Side-chain replacements in a nanobody against a bacterial SnoaL-like protein

The starting design was a 121-residue nanobody (VHH) modelled against a bacterial SnoaL-like domain-containing protein, of which the sequence here may be a single domain.

Target sequence: MSGKVPAARQELITGFYAAFNRRDLDALLGALTADVVWPDGSKGGSLSGTDEVRDHWTRQWAQSNPSFVPTGFRPEKDGRVAVLVRQVVKDKAGATLSEGQVIHVYRFAEDLVSEMEIREI

Starting nanobody: EVQLLESGGGEVQPGGSLRLSCAASGFTLSKYPMHWYRQAPGKQREWVSTIYPDGKAHYASSVKGRFTISRDNAKNTLYLQMSSLRAEDTAVYYCAKVPEIGRAGEVDFYWGQGTLVTVKP

Backbone model:
């Protein structure tokens, strides 16, 4: 693999964040493997499988309004993709609770996400 | 230690009124955004109202014009005055304080124990 993330992979990931920001559960879950491993960013640890991820995202969205914008893509030596992300979290009344940058590291099985890891900058 | 204790729930007829209270300890309530959420059986917890330190109040569209959030700084207590109650307002009501923000901008609010409001059909 070259030292750059292929454009098609970048478009796939960009579309995933767009679906997240519009709360499109069908598009999001359809982009994950059935046995996906996803982080629990509130309590730590990990979620396993699409049912746990669906329940977790639904609960988080009922309580706050997170959004993510990818701002950079880098390949990892192990085949994963590191994404620099600008995150903004608002409460339901519209005030900003947090904003900043974070790294999301994706593992793929073909075109589906099989694992995500949150890495701090 | 942050503690939130809700009270004032009960059974009312449609069109009735009820005042919920949330006694706070371990922090000065007026220095933080304070929120009411509610959860009907089998549904996700949903945002109801927020009051900011400057006293500005915000409401979900489903309760706007019927509910009023307020506080008594001397008693360190948050209130929700509910009027024109409808069957769809039946839920456990929670007051909430924003915590420190977790990883990936996910939030796990400080919650009270909740107080049940039942509006008869």
């Amino acid at each position: 693999m070259s030292g750059k993330v292929p454009a098609a992979r970048q478009e796939l990931i960009t579309g995933f964040y767009a679906a997240f920001n519009r709360r499109d559960l069908d598009a999001l879950l359809g982009a994950l493997t059935a046995d996906v491993v996803w982080p629990d960013g509130s309590k730590g640890g990990s979620l396993s499988g699409t049912d746990e991820v669906r329940d977790h995202w639904t609960r988080q969205w009922a309580q706050s309004n997170p959004s993510f914008v990818p701002t950079g893509f880098r390949p990892e030596k192990d085949g994963r993709v590191a994404v620099l992300v600008r995150q903004v979290v608002k409460d339901k009344a519209g005030a900003t609770l947090s904003e900043g940058q974070v790294i999301h590291v994706y593992r793929f099985a073909e075109d589906l996400v099989s694992e995500m890891e949150i890495r701090e900058i | 230690e942050v503690q939130l204790l809700e009270s004032g729930g009960g059974e009312v007829q449609p069109g009735g009124s009820l005042r919920l209270s949330c006694a706070a300890s371990g922090f000065t309530l007026s220095k933080y955004p304070m929120h009411w959420y509610r959860q009907a059986p089998g549904k996700q917890r949903e945002w109801v109202s927020t009051i900011y330190p400057d006293g500005k109040a915000h409401y979900a569209s489903s309760v706007k014009g019927r509910f009023t959030i307020s506080r008594d700084n001397a008693k360190n207590t948050l209130y929700l005055q509910m009027s024109s109650l409808r069957a769809e307002d039946t839920a456990v009501y929670y007051c909430a304080k924003v915590p420190e923000i977790g990883r990936a901008g996910e939030v796990d609010f400080y919650w009270g124990q909740g107080t049940l409001v039942t509006v008869k059909p």

Residues are numbered sequentially along each chain, without an antibody numbering scheme. All structures and outcomes here were computed, and no affinity was measured.

The nanobody sat on the target through both its loops and its framework. Its His35, Trp47, Thr50, Tyr52 and His58 gathered around the target loop from Asp91 to Ala95. Its Tyr37, Phe109 and Trp111 met Gln63 on a target helix, and its Gln44 touched Thr58 of the same helix. In CDR3, Val98, Ile101 and Ala104 rested on the target's strands, while Arg103 and Glu106 reached the target loop around Gly41. Each mutant was compared with the parent sequence, meaning the best design up to that point.

1. When Y52D+E106S was introduced, what we saw was far looser predicted binding. In the parent, Tyr52 of CDR2 hydrogen-bonded to target Asp91 and lay against Ala93 and Ala95. Glu106 of CDR3 hydrogen-bonded to target His56 and the backbone of Gly41 and Ser42. The mutant could not be placed reliably, so its contacts were unknown. Aspartate may have repelled target Asp91, and serine was probably too short to replace glutamate, but the two effects could not be separated.

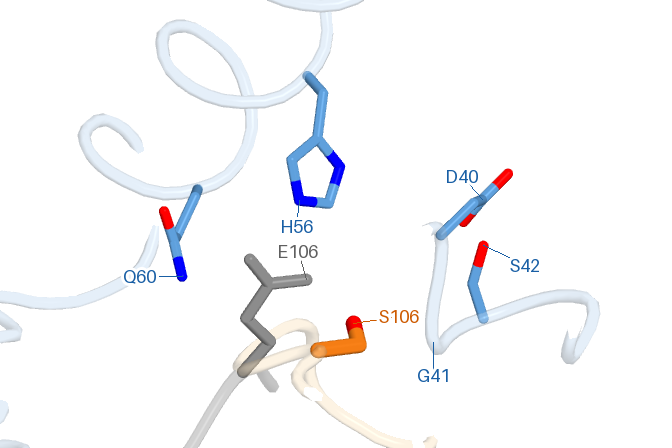
E106S is shown with target Asp40, Gly41, Ser42, His56 and Gln60, with the old side chain gray, the new one orange and target residues blue. Throughout, dashed lines are the polar contacts of just the one model drawn; the discussion ignores those that don't recur across predictions.

2. With G105T, the computed verdict for binding was severe impairment. Gly105 of CDR3 had only grazed Gln87 and Val89 on a target strand, and the threonine version found no dependable position. A side chain that branches right beside the backbone may have crowded this spot or restricted the shape of the loop.

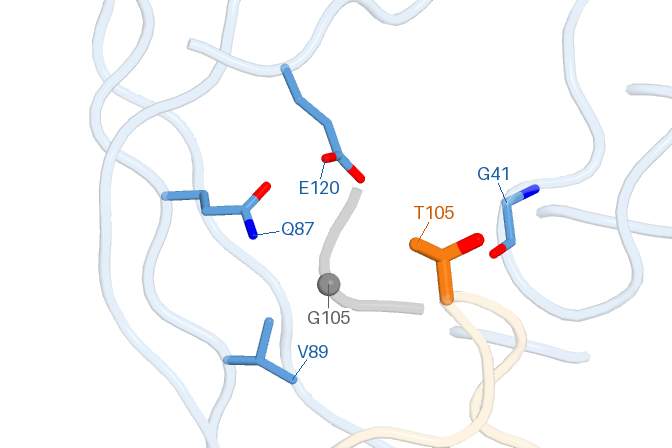
G105T is overlaid on the parent's pose, with target Gly41, Gln87, Val89 and Glu120.

3. As for R103P, predicted binding suffered. Arg103 of CDR3 had leaned on target Gly41, with a hydrogen bond joining their backbones. The mutant's placement was uncertain. Proline lacks an amide hydrogen and limits backbone rotation, so it plausibly disturbed this close approach of the two chains.

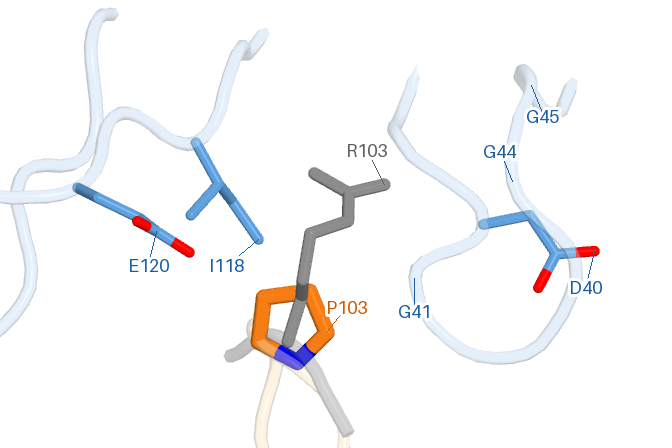
R103P is shown with target Asp40, Gly41, Ile118 and Glu120.

4. Introducing H58M+I101W gave much looser binding in the prediction. His58 of CDR2 had rested on target Ala93, and Ile101 of CDR3 on target Ser98. No trustworthy arrangement emerged for the mutant. Tryptophan may have been too bulky against the strand, or flexible methionine a poor substitute for a flat ring, and either could have caused the loss.

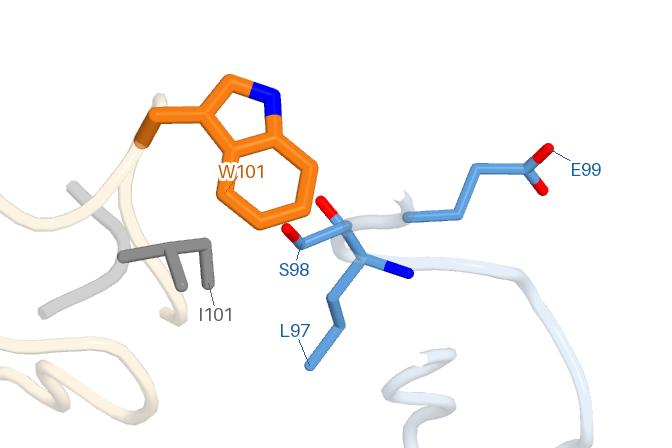
I101W is overlaid on the parent's pose, with target Leu97, Ser98 and Glu99.

5. For E106D, the verdict was a large impairment of predicted binding. Aspartate kept the negative charge but shortened the side chain by one carbon, and the complex was no longer modelled with confidence. Reach therefore seemed important. A shorter acid could have missed the hydrogen bonds to target Gly41, Ser42 and His56 while still being repelled by the target's nearby Asp40.

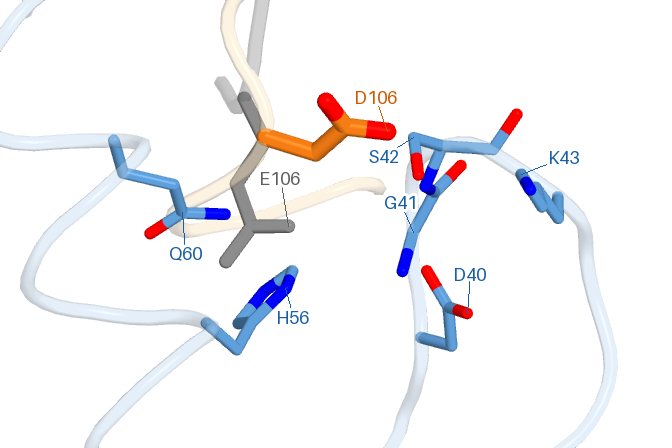
E106D is shown with target Asp40, Gly41, Ser42, His56 and Gln60.

6. In the case of G105V+V107L, modelled binding suffered heavily. Binder Val107 had touched target Ser64 and hydrogen-bonded through its own backbone to target Gln60. The mutant's contacts could not be established. Valine branches as threonine does, so position 105 may have met the same difficulty as before, although the larger leucine could also have contributed.

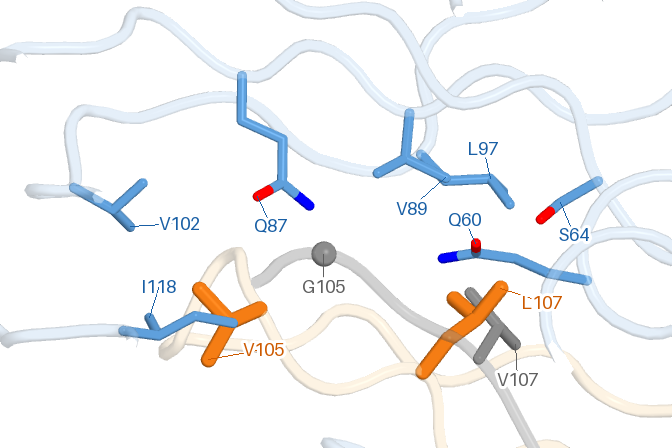
G105V+V107L is shown with target Gln60, Ser64, Gln87, Val89 and Leu97.

7. When A104G was introduced, predicted binding held about steady. Removing the methyl group cost this CDR3 residue its contact with target Ile118, but the glycine backbone gained a hydrogen bond to target Gln60. Binder Val107 lost its own bond to Gln60 and picked up target Leu97, while binder Glu106 and Trp111 drew away from target Gln60 and Gln63, respectively. Gains and losses apparently balanced, and the parent sequence was retained.

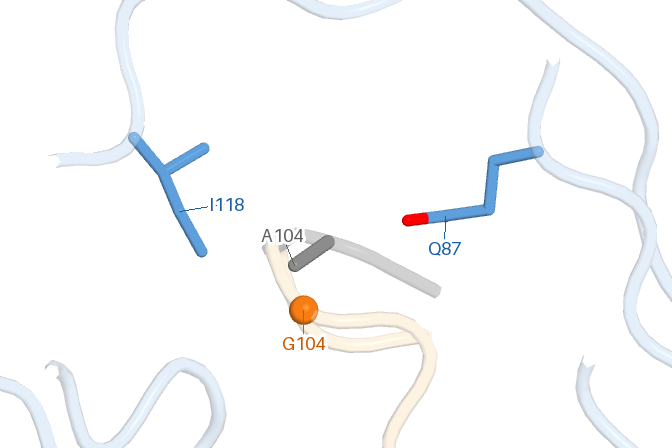
A104G is shown with target Gln87 and Ile118.

8. With H58I, the computed verdict was strong impairment of binding. The binder's histidine had lain against target Ala93, and with isoleucine the nanobody had no well-defined placement. A flat, polar ring may have suited this target loop better than a branched hydrocarbon, though so modest a contact did not explain the size of the loss.

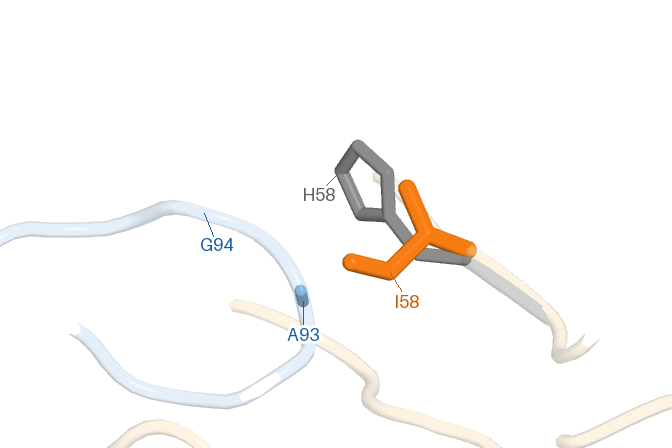
H58I is overlaid on the parent's pose, with target Ala93 and Gly94.

9. On the matter of R103Q+F109T, predicted binding suffered greatly. In the parent's CDR3, Arg103 met target Gly41 and Phe109 lay against target Gln63. The mutant gave no reliable complex. Glutamine removed a positive charge near acidic target residues, and threonine removed an aromatic surface that might also have supported CDR3. Neither replacement could be blamed individually.

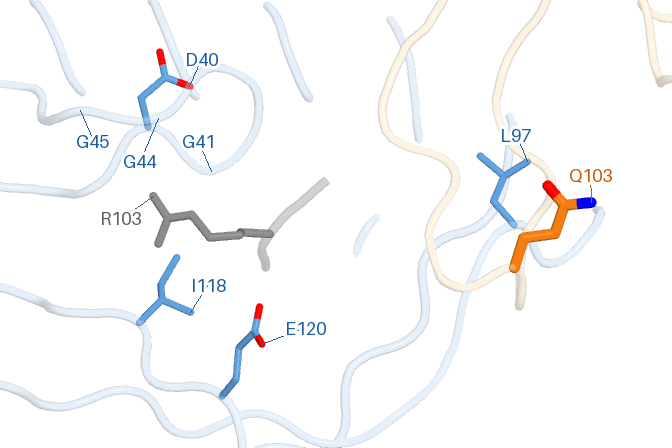
R103Q is overlaid on the parent's pose, with target Asp40, Gly41, Ile118 and Glu120.

10. On introducing G102T+A104S, we saw tighter predicted binding. Binder Gly102 had brushed target Gly41, whereas threonine lightly touched target Gln87 and Ser98. Serine at 104 traded alanine's contact with target Ile118 for glancing contacts with that residue, Gly41 and Gln87. The clearest gain lay between the replacements, where binder Arg103 formed a salt bridge with target Glu120. The pair may have reshaped CDR3 so that these opposite charges could meet. Both replacements were carried into the new parent sequence.

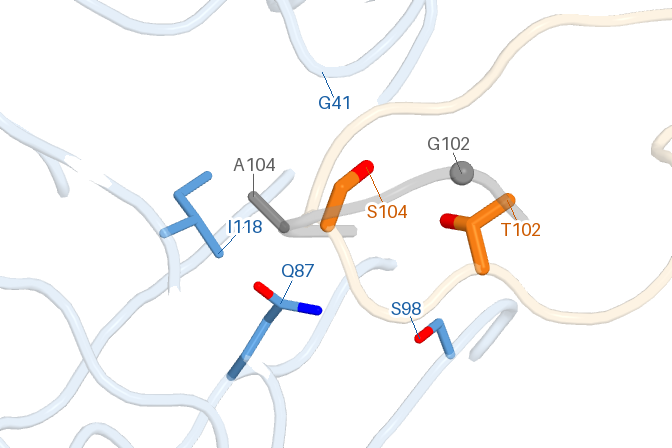
G102T+A104S is shown with target Gly41, Gln87, Ser98 and Ile118.

11. For G105D, the verdict was a steep fall in predicted binding. In the new parent, the backbone of binder Gly105 hydrogen-bonded to target Gln87. The mutant could not be positioned with any certainty. Aspartate holds its charge close to the backbone, where it may have been shielded from water without finding a suitable partner.

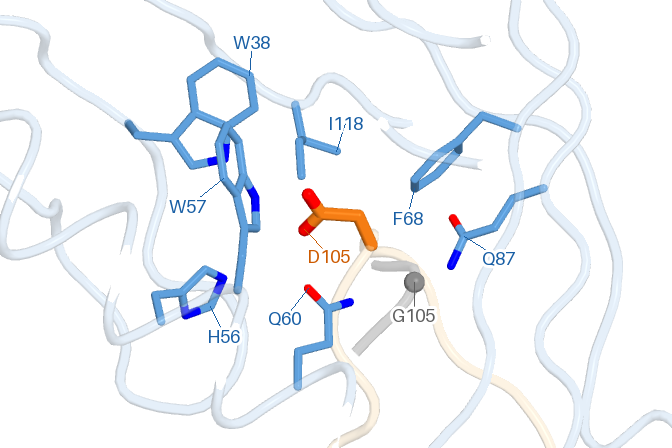
G105D is shown with target Trp38, His56, Trp57, Gln60, Phe68 and Gln87.

12. As for R103P in this parent, computed binding suffered severely. Binder Arg103 now had a backbone hydrogen bond to target Gln87 as well as the salt bridge to Glu120, and proline again left the complex unresolved. The loss was larger than in the starting design, plausibly because proline now removed a charge pair besides constraining the backbone.

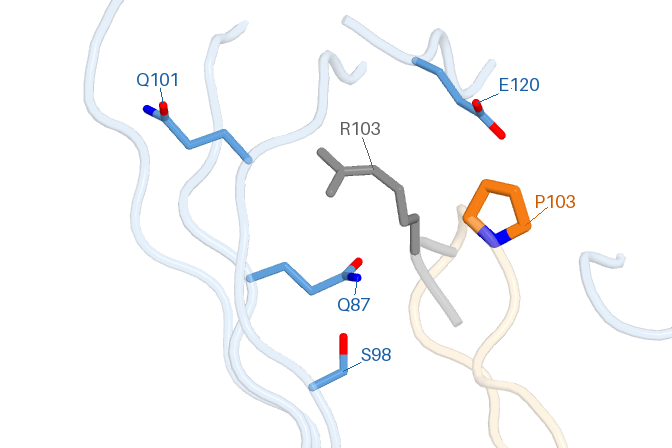
R103P is shown with target Gln87, Ser98, Gln101 and Glu120.

13. Introducing G105R left predicted binding roughly steady. Arginine kept the backbone hydrogen bond to target Gln87 and lay along target Gln87, Gly100 and Val102. Binder Thr102 gained a hydrogen bond to the target's Gly41 backbone and contact with Ser42, and binder Ser104 settled against target Ile118. In exchange, binder Tyr52 and Arg103 lost hydrogen bonds to target Ala95 and Gln87, respectively, and binder Ile101 left target Leu97. Position 105 could thus accept a large residue, perhaps because arginine is slender near the backbone and carries its charge far out. The parent sequence kept its glycine.

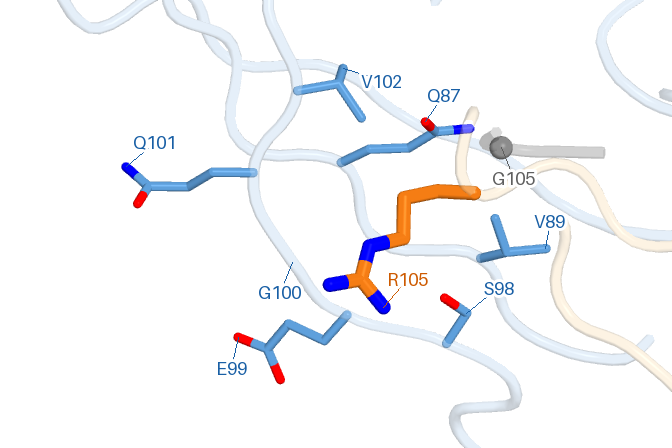
G105R is shown with target Gln87, Val89, Gly100 and Val102.

14. With I101P+D108K, the modelled verdict for binding was major impairment. Binder Ile101 had covered target Leu97 and Ser98, whereas binder Asp108 had scarcely reached target Ser42. No credible placement was found for the mutant. Proline could have spoiled the hydrophobic contact, and the charge reversal could have unsettled CDR3, but their shares were unknown.

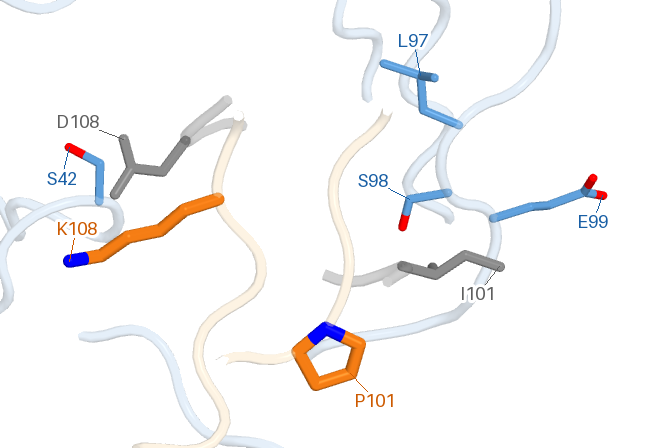
I101P+D108K is overlaid on the parent's pose, with target Ser42, Leu97, Ser98 and Glu99.

15. In the case of S104N+F109S, predicted binding suffered badly. Binder Ser104 had skimmed target Gly41, Gln87 and Ile118, and binder Phe109 had rested on target Gln63. How the mutant sat remained unclear. Asparagine may have been too large for a site that had accepted glycine, alanine and serine. Losing the aromatic ring may also have mattered, but Phe109 was never replaced alone.

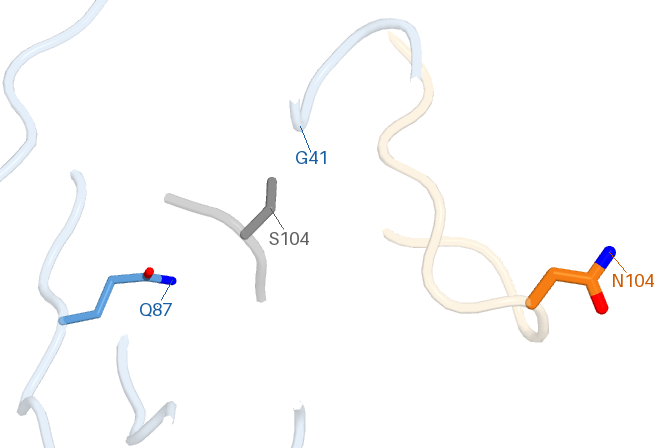
S104N is overlaid on the parent's pose, with target Gly41 and Gln87.

16. When P99K was introduced, what we saw was far tighter predicted binding. Neither proline nor lysine at this CDR3 position touched the target consistently, so direct contact did not explain the gain. Elsewhere, binder Ile101 gained contact with target Val89, binder Thr102 settled on target Gly41, and the backbone of binder Gly105 hydrogen-bonded to target Gln60. Binder Arg103 lost its backbone bond to target Gln87, and binder Phe109 left target Gln63. Removing proline may have freed CDR3 to seat better, although a role for lysine's charge was not excluded. The replacement was kept.

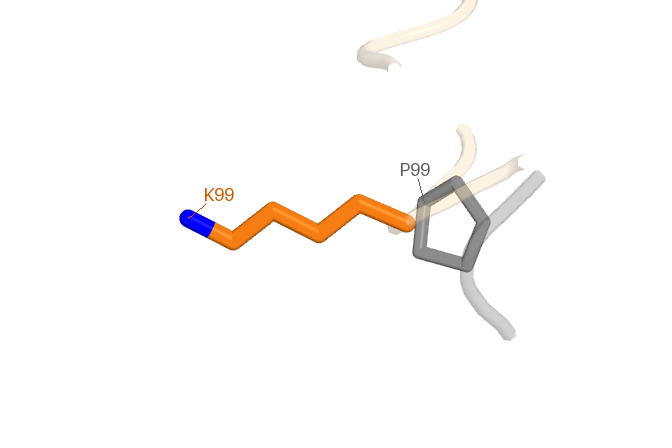
P99K is shown with no target residue near enough to be drawn.

The best design overall carried P99K+G102T+A104S. Its interface was modelled with confidence, and it was predicted to bind far better than the starting design.

Final nanobody: EVQLLESGGGEVQPGGSLRLSCAASGFTLSKYPMHWYRQAPGKQREWVSTIYPDGKAHYASSVKGRFTISRDNAKNTLYLQMSSLRAEDTAVYYCAKVKEITRSGEVDFYWGQGTLVTVKP

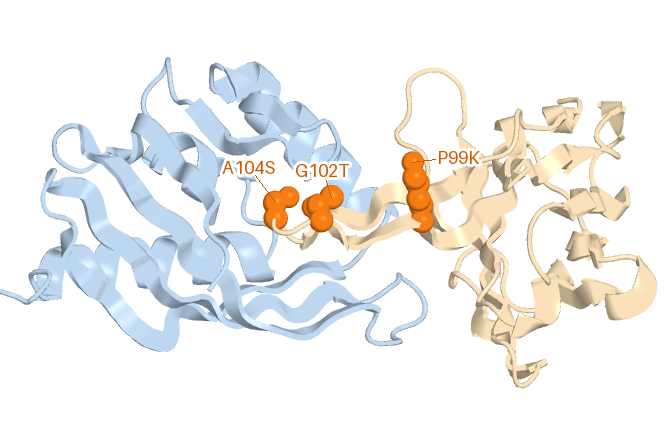
The whole final complex is shown with the target pale blue, the binder pale orange and the side chains of P99K+G102T+A104S as orange spheres.

Taken together, the predictions favored a CDR3 anchored by long polar side chains. Binder position 106 called for glutamate, which reached target Gly41, Ser42 and His56, and position 103 was best served by arginine, paired with target Glu120. Aliphatic binder residues at 98, 101 and 107 covered the target patch around Leu97. Outside CDR3, the best model kept binder Tyr52 and His58 on the target's Asp91 to Ala95 loop, supported by binder His35, Trp47 and Thr50, with binder Tyr37 and Gln44 on the helix. Of these outer positions, only His58 was tested alone.

The predictions also favored replacements that seemed to act through the shape of CDR3: lysine over proline at 99, and threonine at 102 together with serine at 104. Glycine or arginine suited 105, where the binder's backbone met target Gln87. They disfavored proline at 103, threonine or aspartate at 105, aspartate at 106 and isoleucine at 58. Replacements of binder Tyr52, Ile101, Val107, Asp108 and Phe109 fared poorly too, but were tried only in pairs, so the case for preserving each was less certain.